The target is an SDR family NAD(P)-dependent oxidoreductase from Eubacteriales, possibly one domain of it.

Target sequence: MFPPVHLNEKKLRSKLQEKTILITGASFGIGEKLTYLLADMKIHLILVARTEEKLLTMKREIEKKVAKVSVFQADLRNSEEIKELLKR

Starting antibody, heavy and light variable domains, each numbered sequentially along the chain shown: VH: QVQLVQSGAEVKKPGSSVKVSCKASGGTFSNSIISWVRQAPGQGLEWMGGIILILGLKNYAQKFQGRVTITADESTSTAYMELSSLRSEDTAVYYCARREVEVLGFIIILQPDSMIWGQGTTVTVSS VL: QSALTQPASVSASPGQSITISCTGTSSDIGYNFYLSWYQQHPGKAPKLLIFDVSKRASGVSHRFSGSKSGNTASLTISGLQAEDEADYYCSSDQQFFEYVFGTGTKVTVL

The predicted pose of the binder on its target:
Amino acid sequence: MFPPVHLNEKKLRSKLQEKTILITGASFGIGEKLTYLLADMKIHLILVARTEEKLLTMKREIEKKVAKVSVFQADLRNSEEIKELLKR
Amino acid sequence: QVQLVQSGAEVKKPGSSVKVSCKASGGTFSNSIISWVRQAPGQGLEWMGGIILILGLKNYAQKFQGRVTITADESTSTAYMELSSLRSEDTAVYYCARREVEVLGFIIILQPDSMIWGQGTTVTVSS
Amino acid sequence: QSALTQPASVSASPGQSITISCTGTSSDIGYNFYLSWYQQHPGKAPKLLIFDVSKRASGVSHRFSGSKSGNTASLTISGLQAEDEADYYCSSDQQFFEYVFGTGTKVTVL
């Protein structure tokens, strides 16, 4: 399935504009890519990952644009259980 | 409609601890952020900490770091705030407040228009 | 954690309009769009009035409006009524739902 990012970007931006959102796994993969995609929006991004150093680097880069970034180093207990619940 | 009901008033001695409960009814408990805010007599509102229930992710105000513990019991839909090493300055009304979240996979969206407050719990610390 | 600055009290007669200011830093207010206002009657829990600077919460009268200019947020109450006599707090959402509250404003209806 082709990711709908470019097709639904306007819809995603409309849904997330001026919101506070938390992104788990923000330092890698899709979480990292989404974080940078949202950087030019009027949005508050709360970035959560196990490694703080990369999140702080991302914060410095993103806050040069528009978004406000907060960094939270955390070992998300039960993350697989959360993913299973969300599949429902 | 979501409601928050807190435990009753408490009188405590300096040096002891207090644990205030906040039971939620209506709506999905796990899709909540529970915050704790206190208000000393004649004073303003002071944030103490909070928890994003679906992640078990906690944050505490620096002032209370080391004295406050926030926990939750999903089976009873109840959040707790415990404050230790009590002093007379901790005399206040303690509120829990709930904000709904929308979960989209690894994205959690805060719903600020869903903020509701419990009735408050008076804690009096005196010798 | 620094509180946002509000006037201690504001008073006016029924039917008049009042504006309560809430001043902070650029990070607290100027660049922050997650600003709220709460109403608190004596002995009661706070009630959400305004979120996201200017959006009214469900069931809140259109007499309440919010705005922001620079590092100052404002709550305006038009057509002041006796039941508007209460304490009003602004708040700024910071990291992870940390609330920085204003110092509070007592509104008196004369």

The structures are computed, and every statement about binding is inferred from them; nothing here was measured.

The first variant combines heavy K58I, in CDR-H2, with light F96E, in CDR-L3. It is predicted to bind far more weakly than the starting antibody, which remains the current lead. Light F96 packs against target L22, I46 and F72, whereas E96 only grazes S70 and V71. Heavy 58 touches F72 lightly before and after. A likely reason is that a charged side chain suits this greasy patch poorly, though the two mutations are not separated.

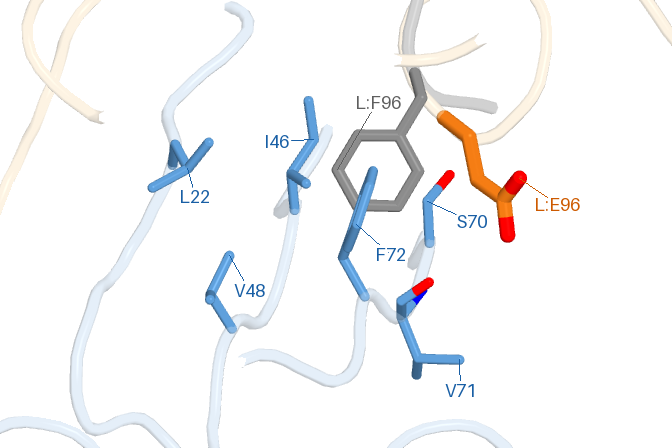
Light F96E, with the old side chain in gray, the new one in orange and target residues L22, I46, V48, S70, V71 and F72 in blue. Dashes in these pictures mark polar contacts in a single prediction; the text follows the consensus of the predictions, so the two can differ.

The next variant changes light F96 alone, to leucine: F96L. Predicted binding is improved, and this becomes the current lead. L96 still packs on target I46 and F72 but gives up L22, while heavy L57 gains a contact with V48. Leucine keeps the position hydrophobic with a smaller side chain, which may be why it is tolerated; the contacts alone do not explain why it is better.

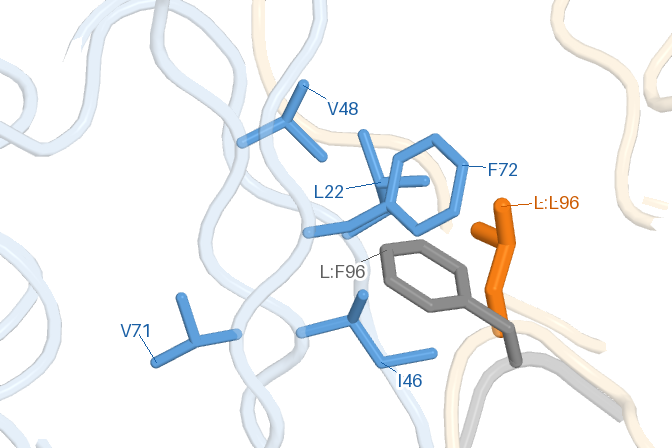
Light F96L beside target residues L22, I46, V48, V71 and F72.

Heavy F106L/L110V, both in CDR-H3, is tried together with light K55N in CDR-L2. The calculation strongly disfavors the combination, so the lead stands. Heavy F106 packs on target I23, I30, G31 and L34; L106 keeps only I30 from that group, along with the backbone hydrogen bonds to T24. V110 holds the old contacts with T20, but N55 loses a salt bridge with E18. The smaller side chain at 106 probably fills the pocket less well, yet no single mutation can be blamed.

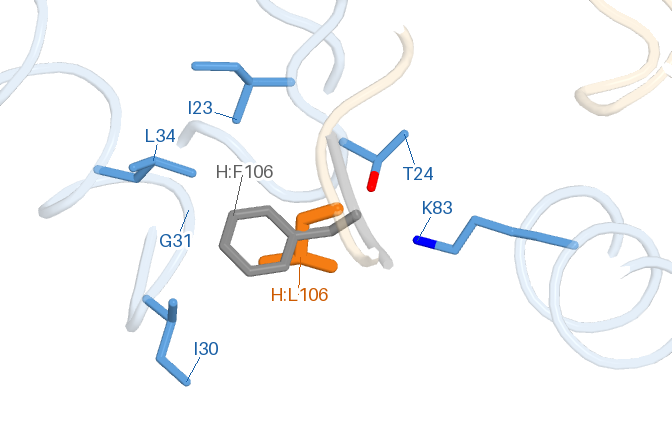
Heavy F106L with target residues I23, T24, I30, G31, L34 and K83.

A single mutation in CDR-H2, heavy L57Y, is expected to hurt binding badly, and the lead is kept. L57 packs on target V48 and F72, while Y57 keeps F72 alone. Nearby, heavy L55 loses T24 and heavy N59 loses F72, although light Y34 gains a hydrogen bond to T20. The larger, more polar tyrosine seems a poor match for this hydrophobic spot.

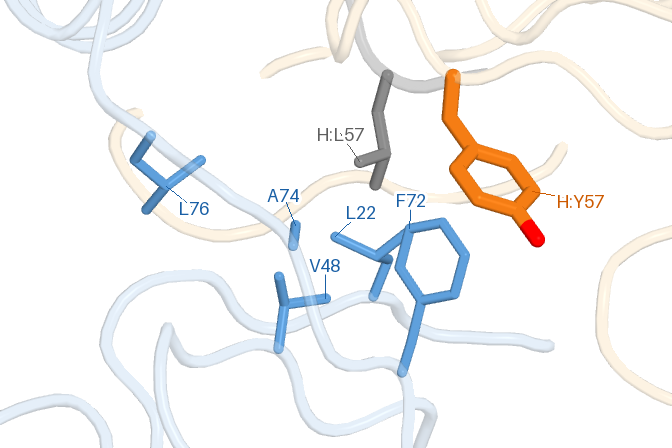
Heavy L57Y near target residues L22, V48, F72, A74 and L76.

Heavy K58W/I109N is combined with light Y31W, placing changes in CDR-H2, CDR-H3 and CDR-L1. Predicted binding is greatly reduced, and the lead does not change. Heavy I109 normally packs on target L16, K19 and I21; in this variant the model cannot place any of the three new side chains reliably, so their contacts cannot be read. Polar asparagine in place of isoleucine is a plausible contributor, but the cause remains open.

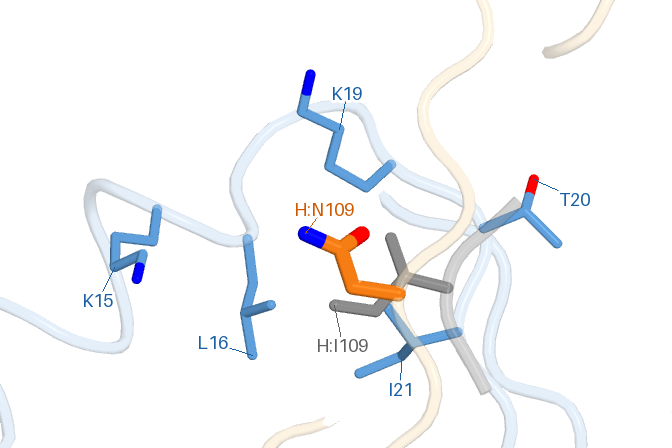
Heavy I109N with target residues K15, L16, K19, T20 and I21.

Three neighbors in CDR-H2 change together in heavy I54V/L55F/L57F. The variant is predicted to bind far more weakly and is set aside. This is instructive, because contacts increase: F55 adds target I82 to L22 and T24, and F57 adds L22, A74 and L76 to V48 and F72. Heavy N59, however, loses F72. Bulky rings may crowd the site, but the contacts do not settle the matter.

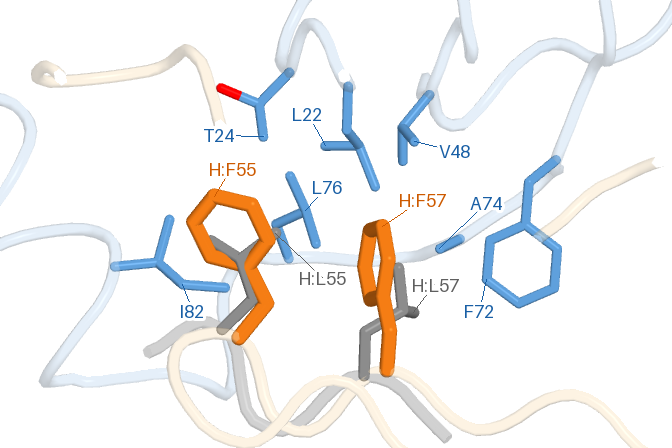
Heavy L55F and L57F among target residues L22, T24, V48, F72, A74, L76 and I82.

Heavy K58E/N59M alters two adjacent CDR-H2 residues. The calculation disfavors it by a wide margin, leaving the lead in place. N59 packs on target F72, but M59 has no lasting contact; E58 also loses the light touch that K58 has on F72. Heavy L57 drops V48 as well. The loss of contact around F72 may explain the result, without showing which mutation does the harm.

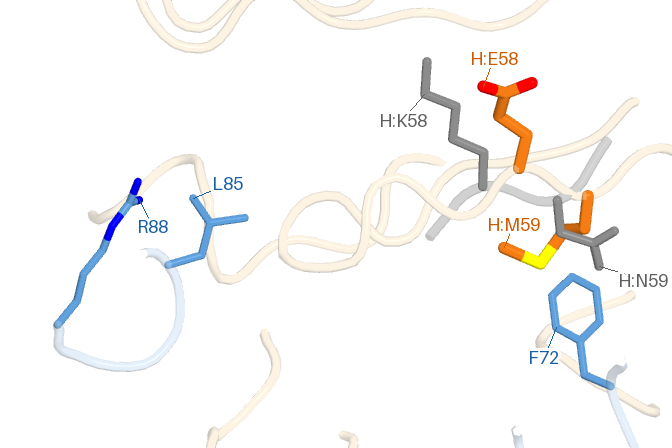
Heavy K58E and N59M near target residues F72, L85 and R88.

Heavy L57N, in CDR-H2, is paired with light D93Y, in CDR-L3. Predicted binding falls sharply, and the lead is retained. N57 exchanges target V48 for A74 while holding F72. Y93 gains packing on H44 and I46, where D93 only brushes K68, but heavy L55 loses T24 and heavy N59 loses F72. A polar side chain at heavy 57 probably suits the hydrophobic surface less well than leucine, and the new tyrosine contacts do not compensate.

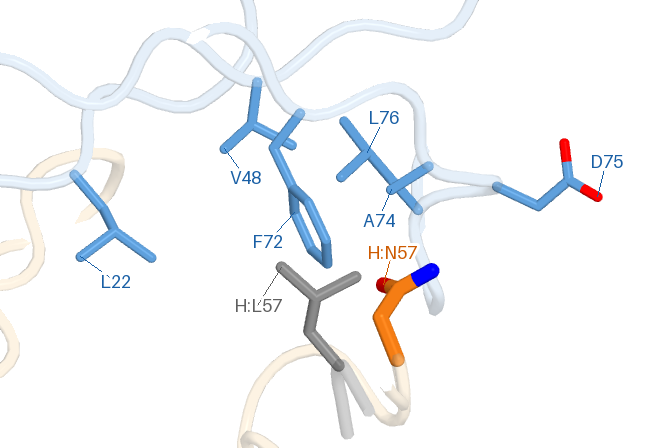
Heavy L57N beside target residues L22, V48, F72, A74, D75 and L76.

Heavy G56F puts a large aromatic residue next to L57 in CDR-H2. Predicted binding is essentially unchanged, so the lead is not replaced. Neither G56 nor F56 makes a steady contact with the target, which fits the flat result, although heavy L57 does lose V48.

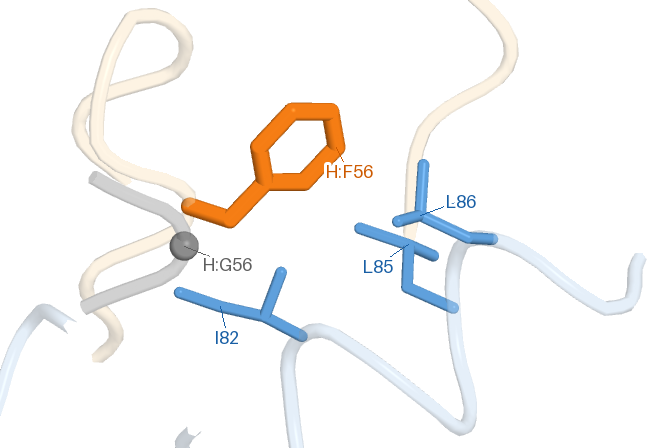
Heavy G56F with target residues I82, L85 and L86.

Heavy K58T tests position 58 by itself. It is predicted to bind about as tightly as the lead, which stays as it is. Both K58 and T58 touch target F72 only lightly, so the positive charge of lysine does not appear essential here.

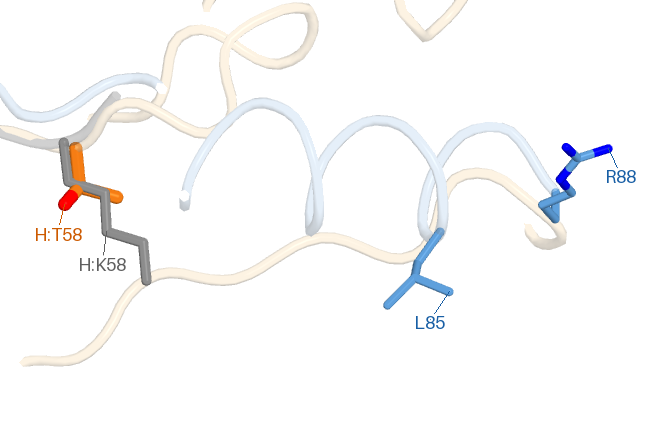
Heavy K58T near target residues L85 and R88.

Heavy F106Y, in CDR-H3, is joined with light L96G, in CDR-L3. The pair is expected to hurt binding, and the lead holds. Y106 keeps its backbone hydrogen bonds to target T24 and its packing on I30 and L34, but loses I23 and G31. G96 gives up firm packing on I46 and F72. Removing the hydrophobic side chain at light 96 is a likely cost, though the heavy mutation may contribute.

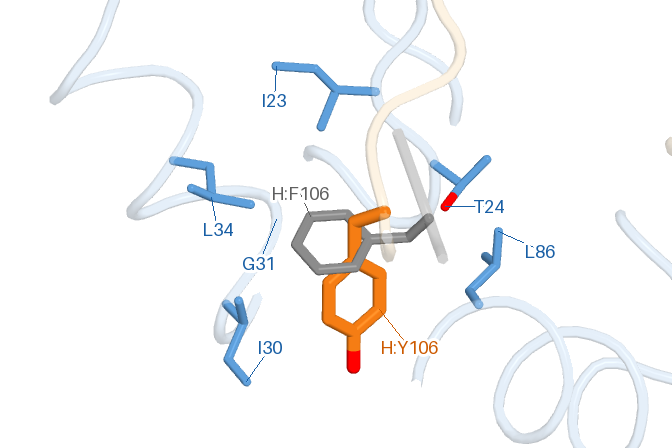
Heavy F106Y with target residues I23, T24, I30, G31, L34 and L86.

Heavy L110G stands alone, in CDR-H3. Predicted binding is much weaker, and the lead remains. L110 packs on target T20 and shares a backbone-to-backbone hydrogen bond with it; G110 makes only slight contact. Because this is the sole mutation, the loss can be assigned to it, probably through the missing side chain and the lost hydrogen bond.

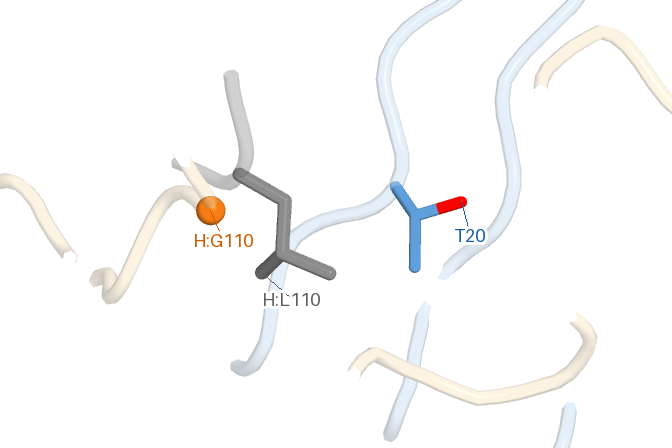
Heavy L110G beside target residue T20.

Heavy L110I is combined with light Q95D, in CDR-L3. The calculation favors this variant, which becomes the current lead. I110 preserves both the packing and the backbone hydrogen bond at target T20. D95 still packs on S70 and adds a hydrogen bond to it, while neighboring light Q94 gains a backbone hydrogen bond to K68. The added polar contacts may help, but the two mutations are not tested apart.

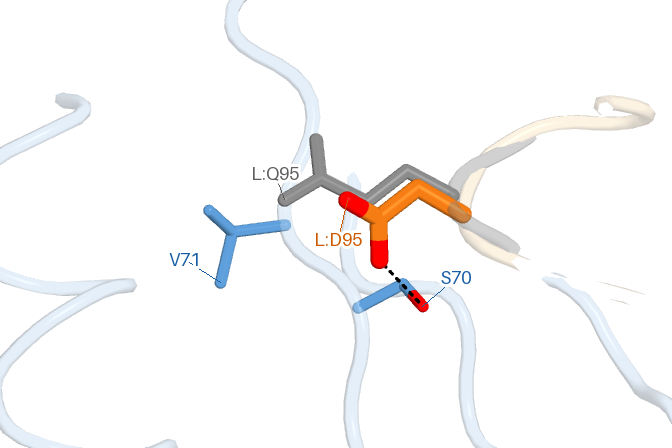
Light Q95D with target residues S70 and V71.

Heavy L57K/L104I and light Q94R change CDR-H2, CDR-H3 and CDR-L3 at once. Together they are predicted to bind more weakly, and the lead stays. K57 loses target V48, I104 exchanges P3 for F2 while keeping K15, and R94 loses the backbone hydrogen bond to K68. Heavy L55 also loses L22 and T24. Placing a charge at the hydrophobic 57 position is one plausible cause among several.

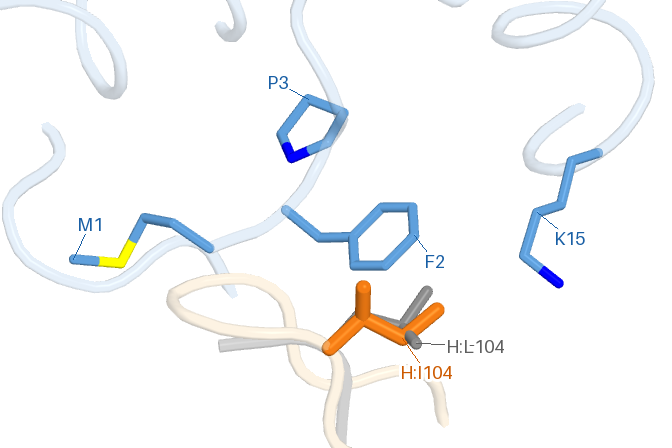
Heavy L104I near target residues M1, F2, P3 and K15.

Heavy G105D/I109Y alters two CDR-H3 positions. Predicted binding is far weaker, and the lead is unaffected. I109 packs on target K15, L16, K19 and I21, but neither new side chain is placed with confidence. Tyrosine's bulk may not suit the space isoleucine occupies; the uncertain model allows no firmer explanation.

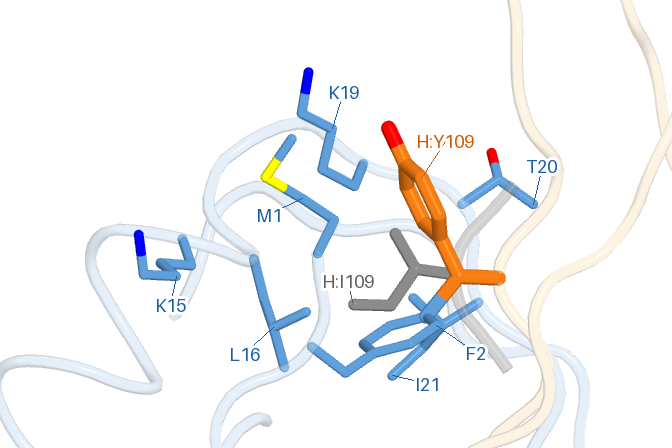
Heavy I109Y with target residues M1, F2, K15, L16, K19, T20 and I21.

Light L96N returns to CDR-L3 with one mutation. It is disfavored by the calculation, and the lead is kept. L96 packs on target I46 and F72, while N96 has no steady contact. Light Q94 also loses its hydrogen bond to K68, and heavy L55 loses L22. Polar asparagine is probably a poor partner for the hydrophobic residues here.

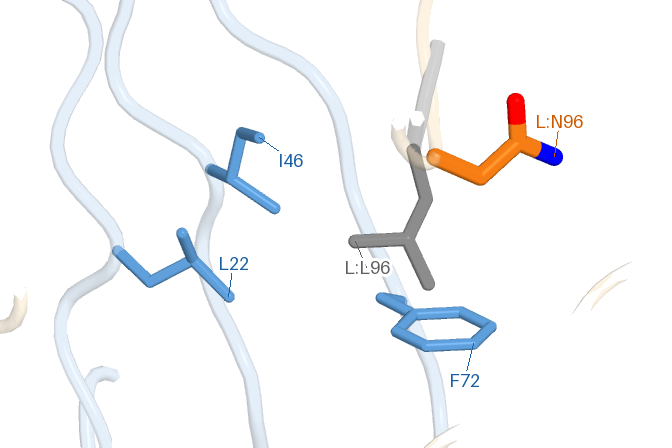
Light L96N beside target residues L22, I46 and F72.

Heavy L53F enlarges a CDR-H2 side chain. Predicted binding is about the same, so the lead does not change. L53 only brushes target I82 and L86, and F53 makes no steady contact. With so little to lose, a flat result is unsurprising.

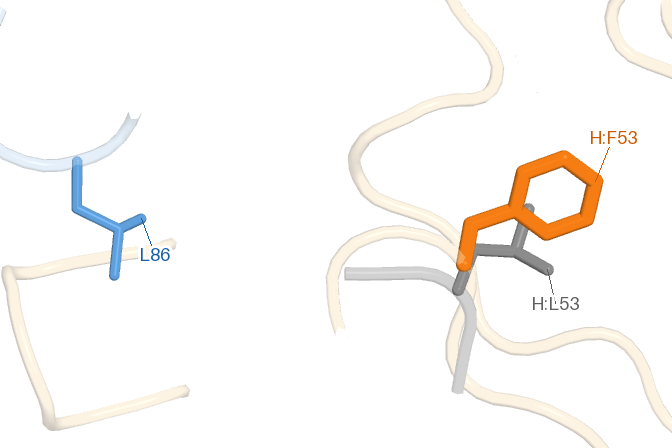
Heavy L53F near target residue L86.

Heavy F106Q/I108F, in CDR-H3, is combined with light G30R, in CDR-L1. Predicted binding is improved, and this variant becomes the current lead. Q106 gives up the packing of F106 on target I23, I30, G31 and L34, but its side chain hydrogen-bonds to the backbone of T24, and the backbone-to-backbone bond there remains. F108 keeps L22 and adds packing on T24. R30 makes no steady contact, and the light K55 salt bridge with E18 is lost. The new contacts at T24 may outweigh the losses, but credit cannot be divided among the mutations.

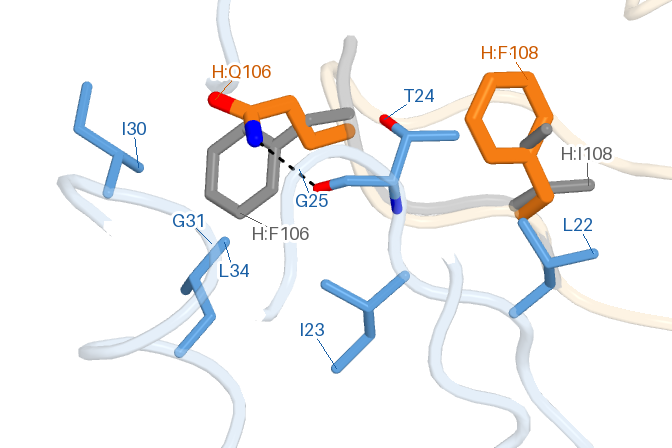
Heavy F106Q and I108F with target residues L22, I23, T24, G25, I30, G31 and L34.

That last lead is the overall best, and it is predicted to bind far more tightly than the starting antibody. It carries heavy F106Q, I108F and L110I with light G30R, Q95D and L96L's predecessor replaced, that is, F96L.

Final antibody, heavy and light variable domains: VH: QVQLVQSGAEVKKPGSSVKVSCKASGGTFSNSIISWVRQAPGQGLEWMGGIILILGLKNYAQKFQGRVTITADESTSTAYMELSSLRSEDTAVYYCARREVEVLGQIFIIQPDSMIWGQGTTVTVSS VL: QSALTQPASVSASPGQSITISCTGTSSDIRYNFYLSWYQQHPGKAPKLLIFDVSKRASGVSHRFSGSKSGNTASLTISGLQAEDEADYYCSSDQDLFEYVFGTGTKVTVL

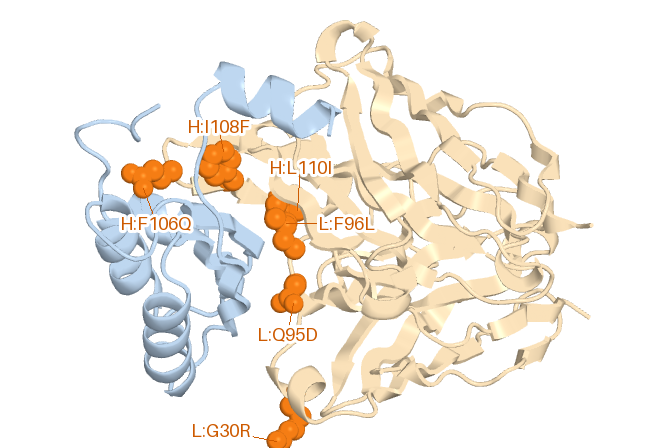
The whole final complex, with the target in pale blue, the binder in pale orange and the side chains that differ from the start as orange spheres.Written out plainly, its six mutations are heavy F106Q, I108F and L110I, and light G30R, Q95D and F96L.

The predictions favor a binder that lays CDR-H3 along the target's T20 to T24 strand. Heavy 110 needs a side chain, with leucine and isoleucine both serviceable and glycine clearly poor. Isoleucine is best kept at heavy 109, since asparagine and tyrosine appear only in failing combinations. At heavy 106, the backbone bond to T24 persists in every variant, and glutamine is acceptable alongside F108; leucine and tyrosine fare worse, but always in company.

Around target I46, V48 and F72, the predictions favor modest hydrophobic side chains. Leucine is preferred at heavy 57, where tyrosine alone is harmful and phenylalanine, asparagine and lysine all sit in losing combinations. Leucine also improves on phenylalanine at light 96, where asparagine alone is harmful. Aspartate at light 95 is promising beside S70, though tested only with heavy L110I. Heavy 53, 56 and 58 tolerate the single changes tried. What to avoid, then, is polarity or charge against the hydrophobic patch, and the assumption that more contacts or larger rings must mean tighter predicted binding.